# Side-chain requirements for a nanobody against a fungal ASCH domain

The site on this ASCH domain-containing protein from leotiomyceta posed a mixed chemical problem. An acidic loop, strands bearing both hydrophobic and charged side chains, and the end of a helix all had to be accommodated by one nanobody surface. All structures and outcomes described here were computed, and none was measured in an assay.

Target sequence: MALGERPISSDAILPMQDPYMTQIINGRKNYEFRKYCLKPCVKRIWFCRTGPHSSITHVCETLPARTRNPGDLPLDEDGLGNVEFNNRHKDWEGYDFAYEMVTVFELRRPISLKEMKEKYGFKSAPRGLVYLPKSISNS

Starting nanobody: QVQLVESGGGLVRTGGSLRLSCAASGSLSSNGLFKWYRQAPGLQREWIATINFNDYVRYASSVEGRFTGSRENEETVYLYLNNLEPEDTAVYYCEVIVQRYSGAYWGQGTQVTVSS

The predicted pose of the binder on its target:
């Protein structure tokens, strides 16, 4: 834990394709399922919506991961994928961490790929989850 | 911190109706994520409805078609219980989930008793 520690903000960026992004926007998908545990400081996920949008369009607030260890309660069946997660459906293999998205906000102005490169140090469009050392400044 | 007050429970005959209310005691600053649960004696707490930030409402299959959830404002939601049956007898709990307050908050519950 001591080596490689660097400041990480509460913000992460995650590319998200449709139909999943649409399901998140309308609240039908209320958990984001991941094969890895996010760093504990992350409280917001900023969604970089894939083509044709190619920009950060939405941000959500998350809770700490739910898991399927012995003794864990199942997820409420109030969203797409939750029953499958609880039942270890084959398509959920390896998705051991479920992050409830308690709010989803649309940005008034999307953050373009150009702005991501200029302000946040990206070399190219994110291909997976990216932890940010500096919180996104969005007025 | 947030305090929740559930109300509207009572004794009703089979086939009757009740309206439950859940109100948070402070400003949430946005639409709260509210969930309704119930717990009958000797059973585990059962999720029954979710009213999300976008007012999308999901129901457990056991109550779908009979119960209707709605939001009045950022801090207050209702659950309309129709065509009640004795197996609906339980303490009904409301939960609000707000990240700013580092977790979920629960009310003390409101008793619903459905007689034959």
């Amino acid at each position: 834990m001591a080596l490689g520690e660097r400041p990480i903000s509460s913000d992460a960026i995650l590319p998200m394709q449709d139909p999943y992004m649409t399901q998140i926007i309308n609240g039908r998908k209320n958990y984001e399922f991941r094969k890895y545990c996010l760093k504990p400081c992350v409280k917001r996920i900023w969604f970089c919506r894939t083509g044709p949008h190619s920009s950060i369009t939405h941000v959500c607030e998350t809770l700490p991961a739910r898991t399927r260890n012995p003794g864990d309660l199942p997820l409420d069946e109030d969203g797409l994928g939750n029953v499958e997660f609880n039942n270890r459906h084959k398509d959920w293999e390896g998705y051991d961490f479920a992050y409830e998205m308690v709010t989803v906000f649309e940005l008034r102005r999307p953050i373009s790929l150009k702005e991501m490169k200029e302000k946040y140090g990206f070399k190219s469009a994110p291909r997976g989850l990216v932890y940010l050392p500096k919180s996104i400044s969005n007025s | 911190q947030v305090q929740l007050v559930e109300s509207g429970g009572g004794l009703v005959r089979t086939g009757g109706s009740l309206r439950l209310s859940c109100a948070a005691s402070g400003s949430l600053s946005s639409n709260g994520l509210f969930k309704w649960y119930r717990q009958a004696p000797g059973l585990q707490r059962e999720w029954i409805a979710t009213i999300n930030f976008n007012d999308y409402v999901r129901y457990a299959s056991s109550v779908e078609g009979r119960f209707t959830g709605s939001r009045e404002n950022e801090e207050t939601v209702y659950l309309y219980l129709n065509n009640l049956e004795p197996e609906d007898t339980a303490v009904y709990y409301c939960e609000v989930i707000v990240q700013r307050y580092s977790g979920a908050y629960w009310g003390q519950g409101t008793q619903v008793t459905v007689s034959s």

Numbering is sequential along each chain and follows no antibody scheme. In the starting model, binder K35, Y37, W47, T50 and R58 faced the target's acidic loop, D76 to D78. Binder L33, F53, I97 and Q99 met the strands, while N54 and Y56 lay at the helix end and the following loop. Each round substituted binder residues in the current lead, initially this design.

## Round 1

After S to E at position 30, K to G at 35, N to V at 54 and Y to H at 56, the binder was predicted to show a large loss in affinity. No reliable complex emerged. K35, in CDR1, had formed salt bridges with target D76, D78 and E100. Glycine cannot balance those charges, a plausible but unisolated cause.

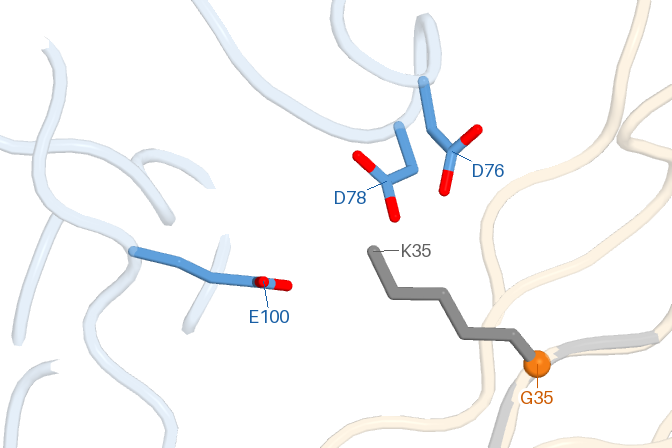
K to G at 35, overlaid on the earlier pose near target D76, D78 and E100, with the old side chain gray, the new orange and target residues blue. Throughout, dashed lines are the polar contacts of just the one model drawn; the text follows the consensus of the predictions, so the two can differ.

## Round 2

In the calculation, N to S at position 31 with R to S at 58 appeared to compromise binding severely. Residue 31 had no steady contact either way, and S58 still touched target D78. Elsewhere, binder L33 left target V102 and I97 left target L63. Removing a positive charge near the acidic loop may have mattered, but the local contacts did not explain the loss.

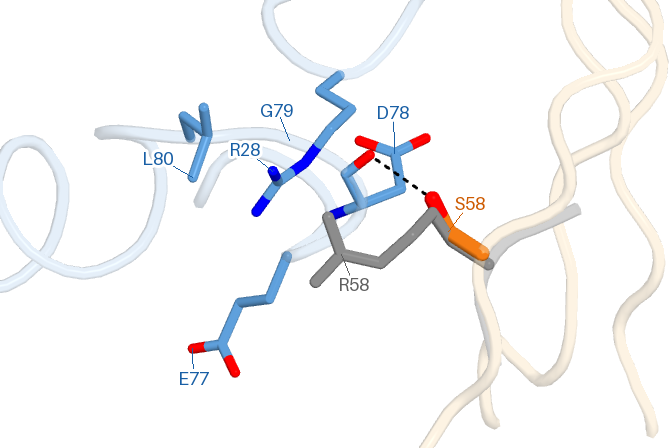
R to S at 58, near target R28, E77 and D78.

## Round 3

With L to Y at position 33, T to S at 50, I to L at 97 and Q to S at 99, predicted binding fell steeply. The binder could not be placed with confidence. Previously, L33 and I97 had rested against target V102 and L63, T50 had hydrogen-bonded to target D78, and Q99 to the target backbone at K43 and T62. Disturbing both polar and hydrophobic contacts left the cause unresolved.

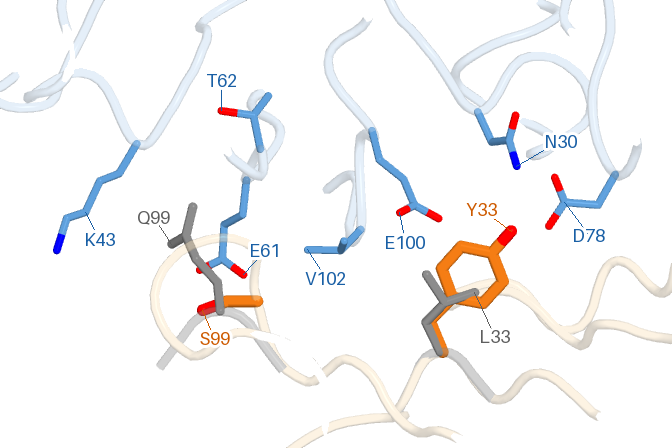
Q to S at 99 and L to Y at 33, overlaid on the earlier pose near target E61, T62 and V102.

## Round 4

After F to W at position 53 and A to R at 104, the binder was predicted to gain affinity. In CDR2, the larger indole retained phenylalanine's contacts with target V102, T103 and V104 and extended to G27. In CDR3, where alanine had made no steady contact, R104 hydrogen-bonded to target Y31 and formed a salt bridge with E100, despite approaching the like-charged R66. Either could have contributed, and both entered the current lead.

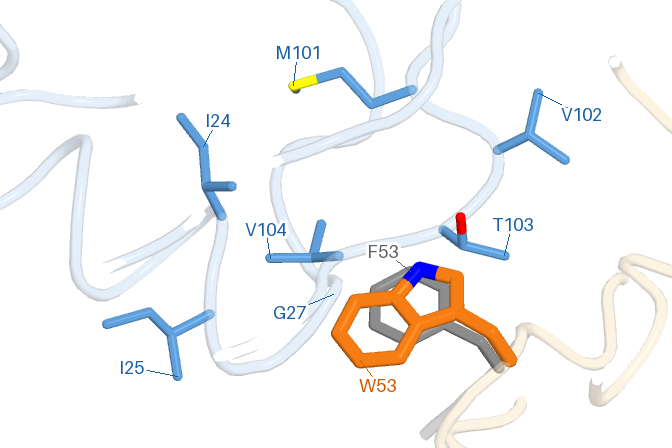
F to W at 53, near target G27, V102, T103 and V104.

## Round 5

L to F at position 33 with I to F at 97 appeared to weaken modelled binding greatly. Both rings kept their predecessors' partners, target V102 for residue 33 and L63 and V102 for residue 97. Binder Q99, however, lost its hydrogen bond to the target K43 backbone and its contact with L63, meeting T103 and F105 instead. The added bulk may have displaced CDR3.

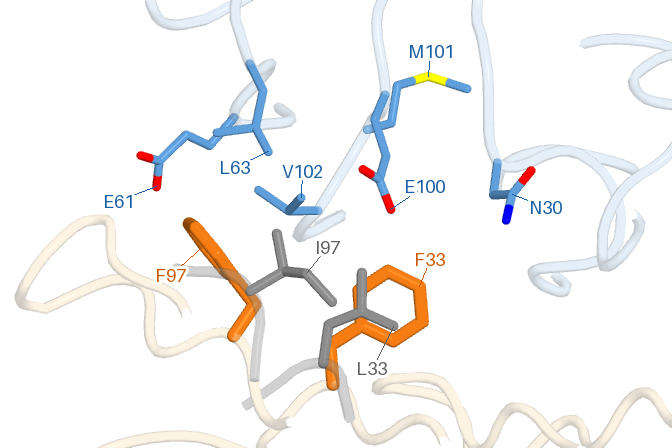
I to F at 97 and L to F at 33, near target L63 and V102.

## Round 6

For L to F at position 33, K to A at 35 and W to S at 53, computed binding dropped sharply. No dependable pose was found. Alanine could not reproduce lysine's salt bridges, nor serine the indole's coverage of the target strand, and F33 had already featured in a loss.

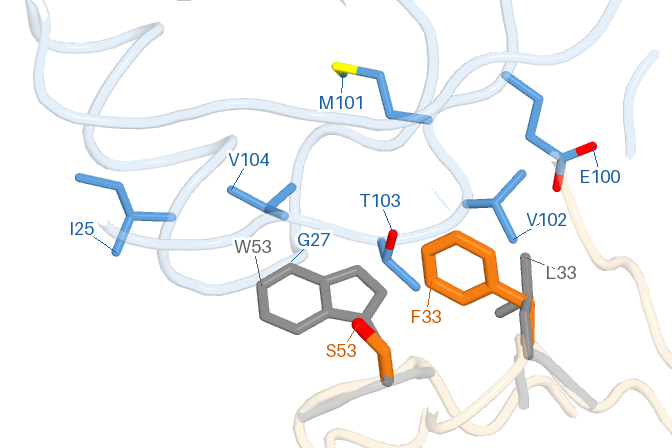
W to S at 53 and L to F at 33, overlaid on the earlier pose near target G27, V102 and V104.

## Round 7

After N to E at position 54 and I to D at 97, predicted affinity was far below that of the current lead. The model gave no trustworthy arrangement. N54 had hydrogen-bonded to the target I25 backbone, and I97 had covered target L63 and V102. Burying a carboxylate against those hydrocarbon side chains would probably be costly.

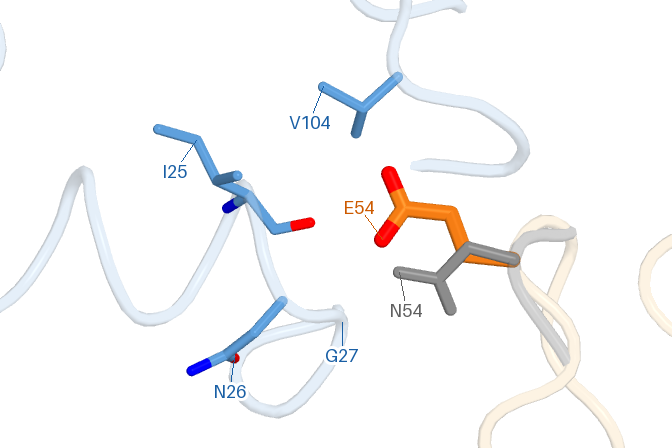
N to E at 54, overlaid on the earlier pose near target I25 and N26.

## Round 8

Y to Q at position 56 with Q to I at 99 appeared neutral for predicted binding. Q56 exchanged tyrosine's contact with target R28 for a hydrogen bond to the N26 backbone. I99 gave up glutamine's backbone hydrogen bonds but lay against target E61, T62, L63 and V102. Binder W53 lost target V102, and N54 its hydrogen bond. Gains and losses apparently balanced, and the current lead was retained.

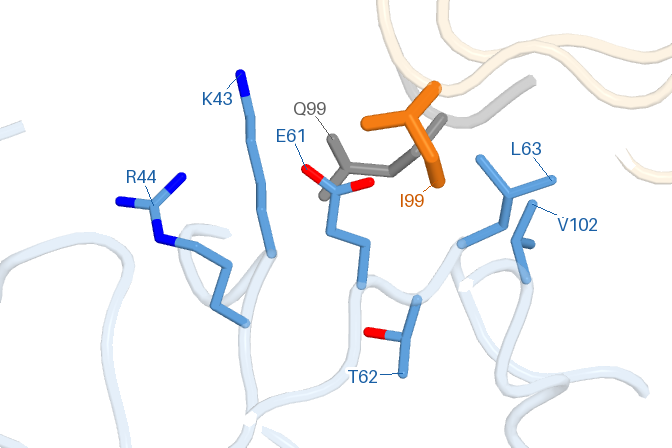
Q to I at 99, near target E61, T62, L63 and V102.

## Round 9

With W to F at position 53, D to N at 55, Q to S at 99 and R to A at 104, modelled binding declined steeply. Reversing round 4 removed the contacts with target G27 and Y31 and arginine's salt bridge. Residue 55 remained unengaged, S99 only grazed target E61, and I97 left target L63. New hydrogen bonds from binder R100 to the target backbone at V42 and T62 evidently did not compensate.

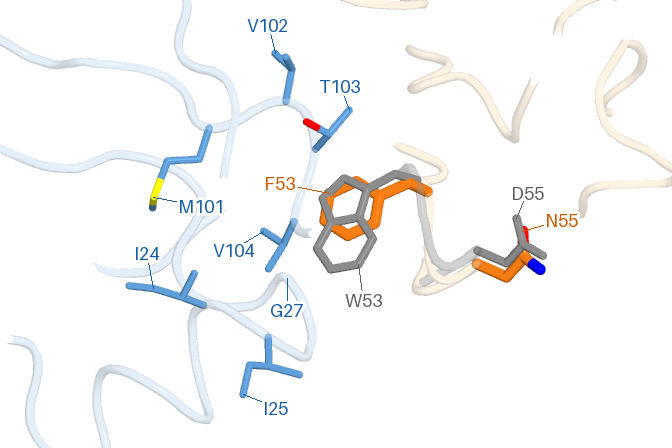
W to F at 53 and D to N at 55, with target G27, V102 and V104.

## Round 10

After Y to F at position 56, V to G at 98 and Q to Y at 99, the binder was expected to lose affinity. F56 kept target R28 and added G27, while residue 98 remained marginal. Y99 lay against target T103 and F105 without glutamine's hydrogen bonds, as binder R100 engaged target E61 and Y101 reached L63. This rearranged CDR3, perhaps loosened by glycine, seemingly fitted less well.

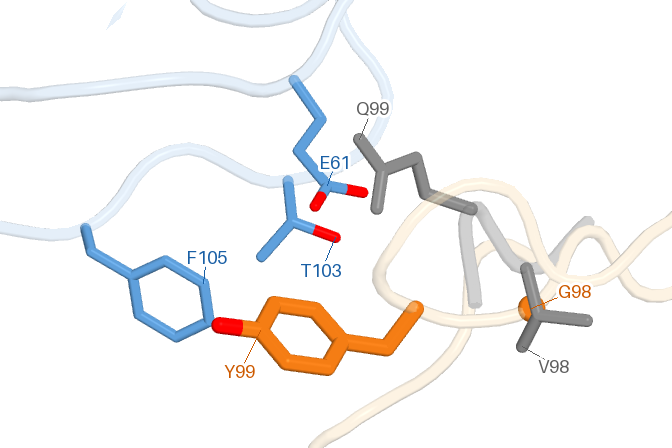
Q to Y at 99 and V to G at 98, with the old binder overlaid on the new pose near target E61, T103 and F105.

## Round 11

W to N at position 53, N to K at 54 and Q to D at 99 appeared to compromise computed binding. The pose shifted: N53 held no steady contact, K54 touched target N26, and D99 merely brushed the strands near the like-charged target E61. Binder R100 gained contacts, but L33 and I97 lost target V102 and L63, respectively. Reduced hydrophobic burial was a likely factor.

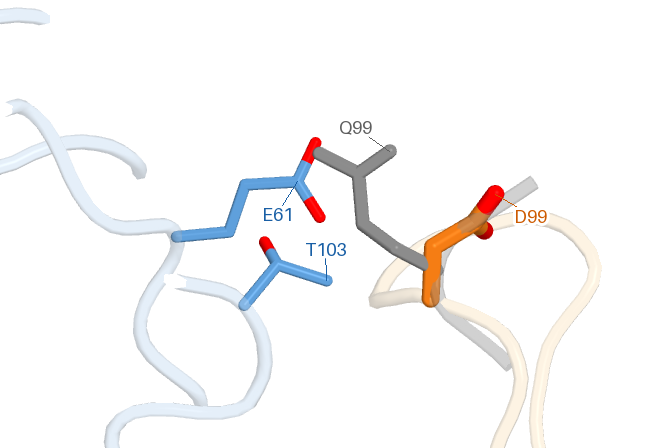
Q to D at 99, with the old binder overlaid on the new pose near target E61 and T103.

## Round 12

For K to R at position 35, N to G at 54, Q to E at 99 and G to S at 103, predicted binding fell heavily. No credible pose resulted. Arginine preserved the charge facing the acidic loop but altered its geometry. E99 might have repelled target E61, and S103 added bulk where glycine had skimmed target L63. These possibilities could not be separated.

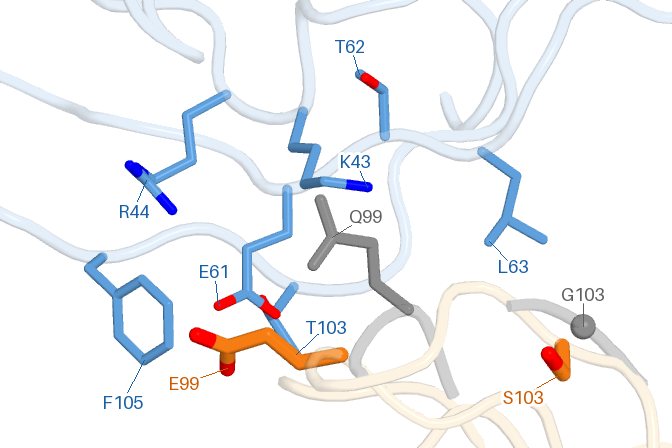
Q to E at 99 and G to S at 103, overlaid on the earlier pose near target E61, T62 and L63.

## Round 13

After T to N at position 50 and R to S at 58, the binder was predicted to suffer a large loss in affinity. Its placement became uncertain. Both original CDR2 residues had touched target D78, and the longer asparagine may have been unable to reproduce threonine's hydrogen bond.

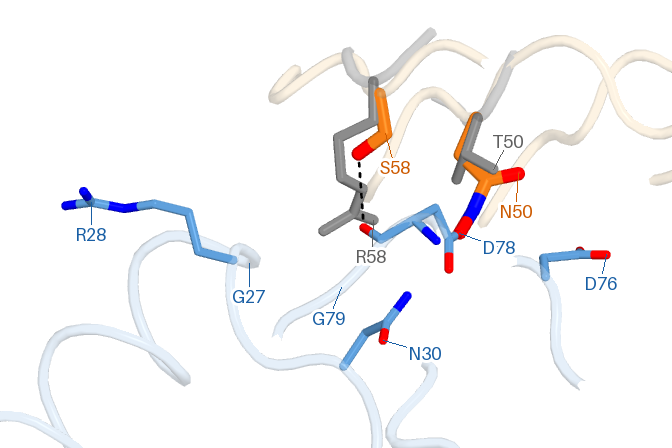
R to S at 58 and T to N at 50, near target D76 and D78.

## Round 14

N to S at position 31, N to A at 54 and R to S at 58 appeared to boost modelled binding. Residue 31 remained peripheral, but S58 now hydrogen-bonded to the target D78 backbone. A54 traded the bond to target I25 for contact with N26, while W53 gained a hydrogen bond to the target I24 backbone and contacts with N30 and M101.

S31 and S58 had fared poorly in round 2, before W53, R104 and A54 were present, so their effect apparently depended on context. The smaller A54 may have let the indole settle further. All three substitutions joined the current lead.

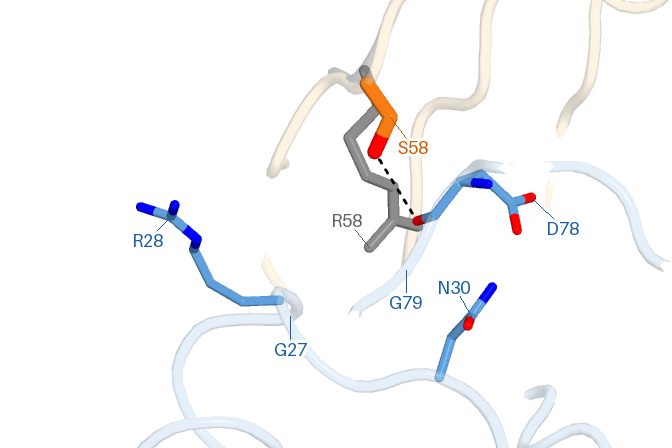
R to S at 58, near target R28, D78 and G79.

## Round 15

With Q to S at position 99, R to G at 100, Y to T at 101 and S to L at 102, predicted binding rose. S99 replaced glutamine's bond to the target T62 backbone with one to E61, which the G100 backbone also bonded. Previously unengaged, position 102 now placed leucine against target E61 and V102. T101 remained free, and R104 lost both its salt bridge and its proximity to target R66. Since S99 had accompanied losses in rounds 3 and 9, the gain probably reflected the remodelled loop as a whole. All four substitutions were kept.

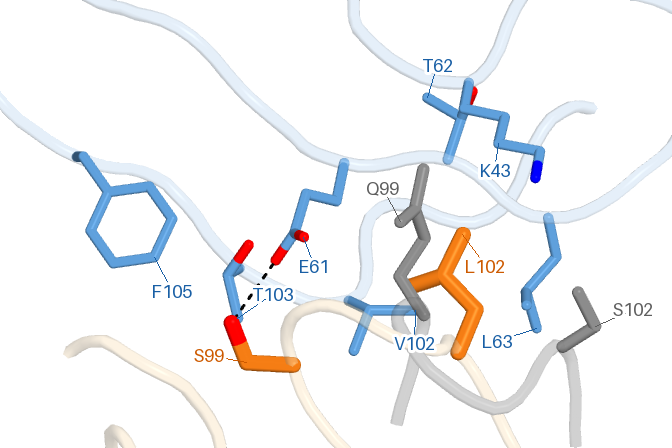
Q to S at 99 and S to L at 102, with the old binder overlaid on the new pose near target E61, T62 and V102.

## The final design and what the target favored

The best design combined rounds 4, 14 and 15. It was predicted to bind far better than the starting nanobody, with a confidently modelled interface.

Final nanobody: QVQLVESGGGLVRTGGSLRLSCAASGSLSSSGLFKWYRQAPGLQREWIATINWADYVSYASSVEGRFTGSRENEETVYLYLNNLEPEDTAVYYCEVIVSGTLGRYWGQGTQVTVSS

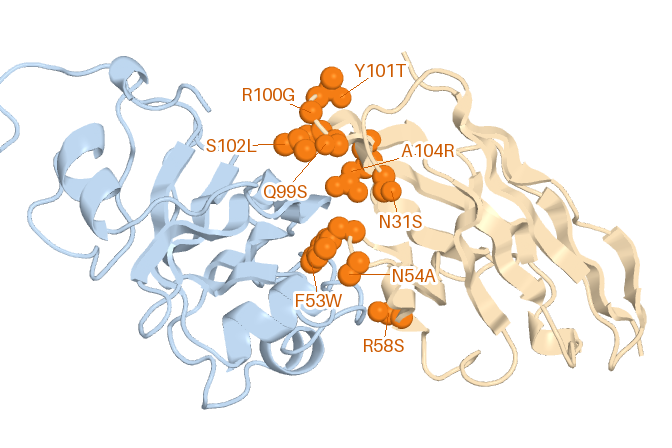
The final complex, with the target pale blue, the binder pale orange and side chains differing from the start as orange spheres.

At the target's acidic loop, the predictions favored lysine at binder position 35 and threonine at 50, flanked by framework Y37 and W47, which were never varied. Against the strands, they favored the aliphatic L33 and I97 on target V102 and L63, and a large aromatic W53 reaching toward the helix end. Small residues at 54 and 58 suited that tryptophan-bearing background. Target E61 was best met by a CDR3 combining S99 and G100 hydrogen bonds with a hydrophobic L102.

The predictions argued against replacing K35 or T50, shrinking W53, introducing aromatic rings at 33 and 97, and placing acids at 97 or 99. Because every substitution was made alongside others, these preferences remained inferences from combinations.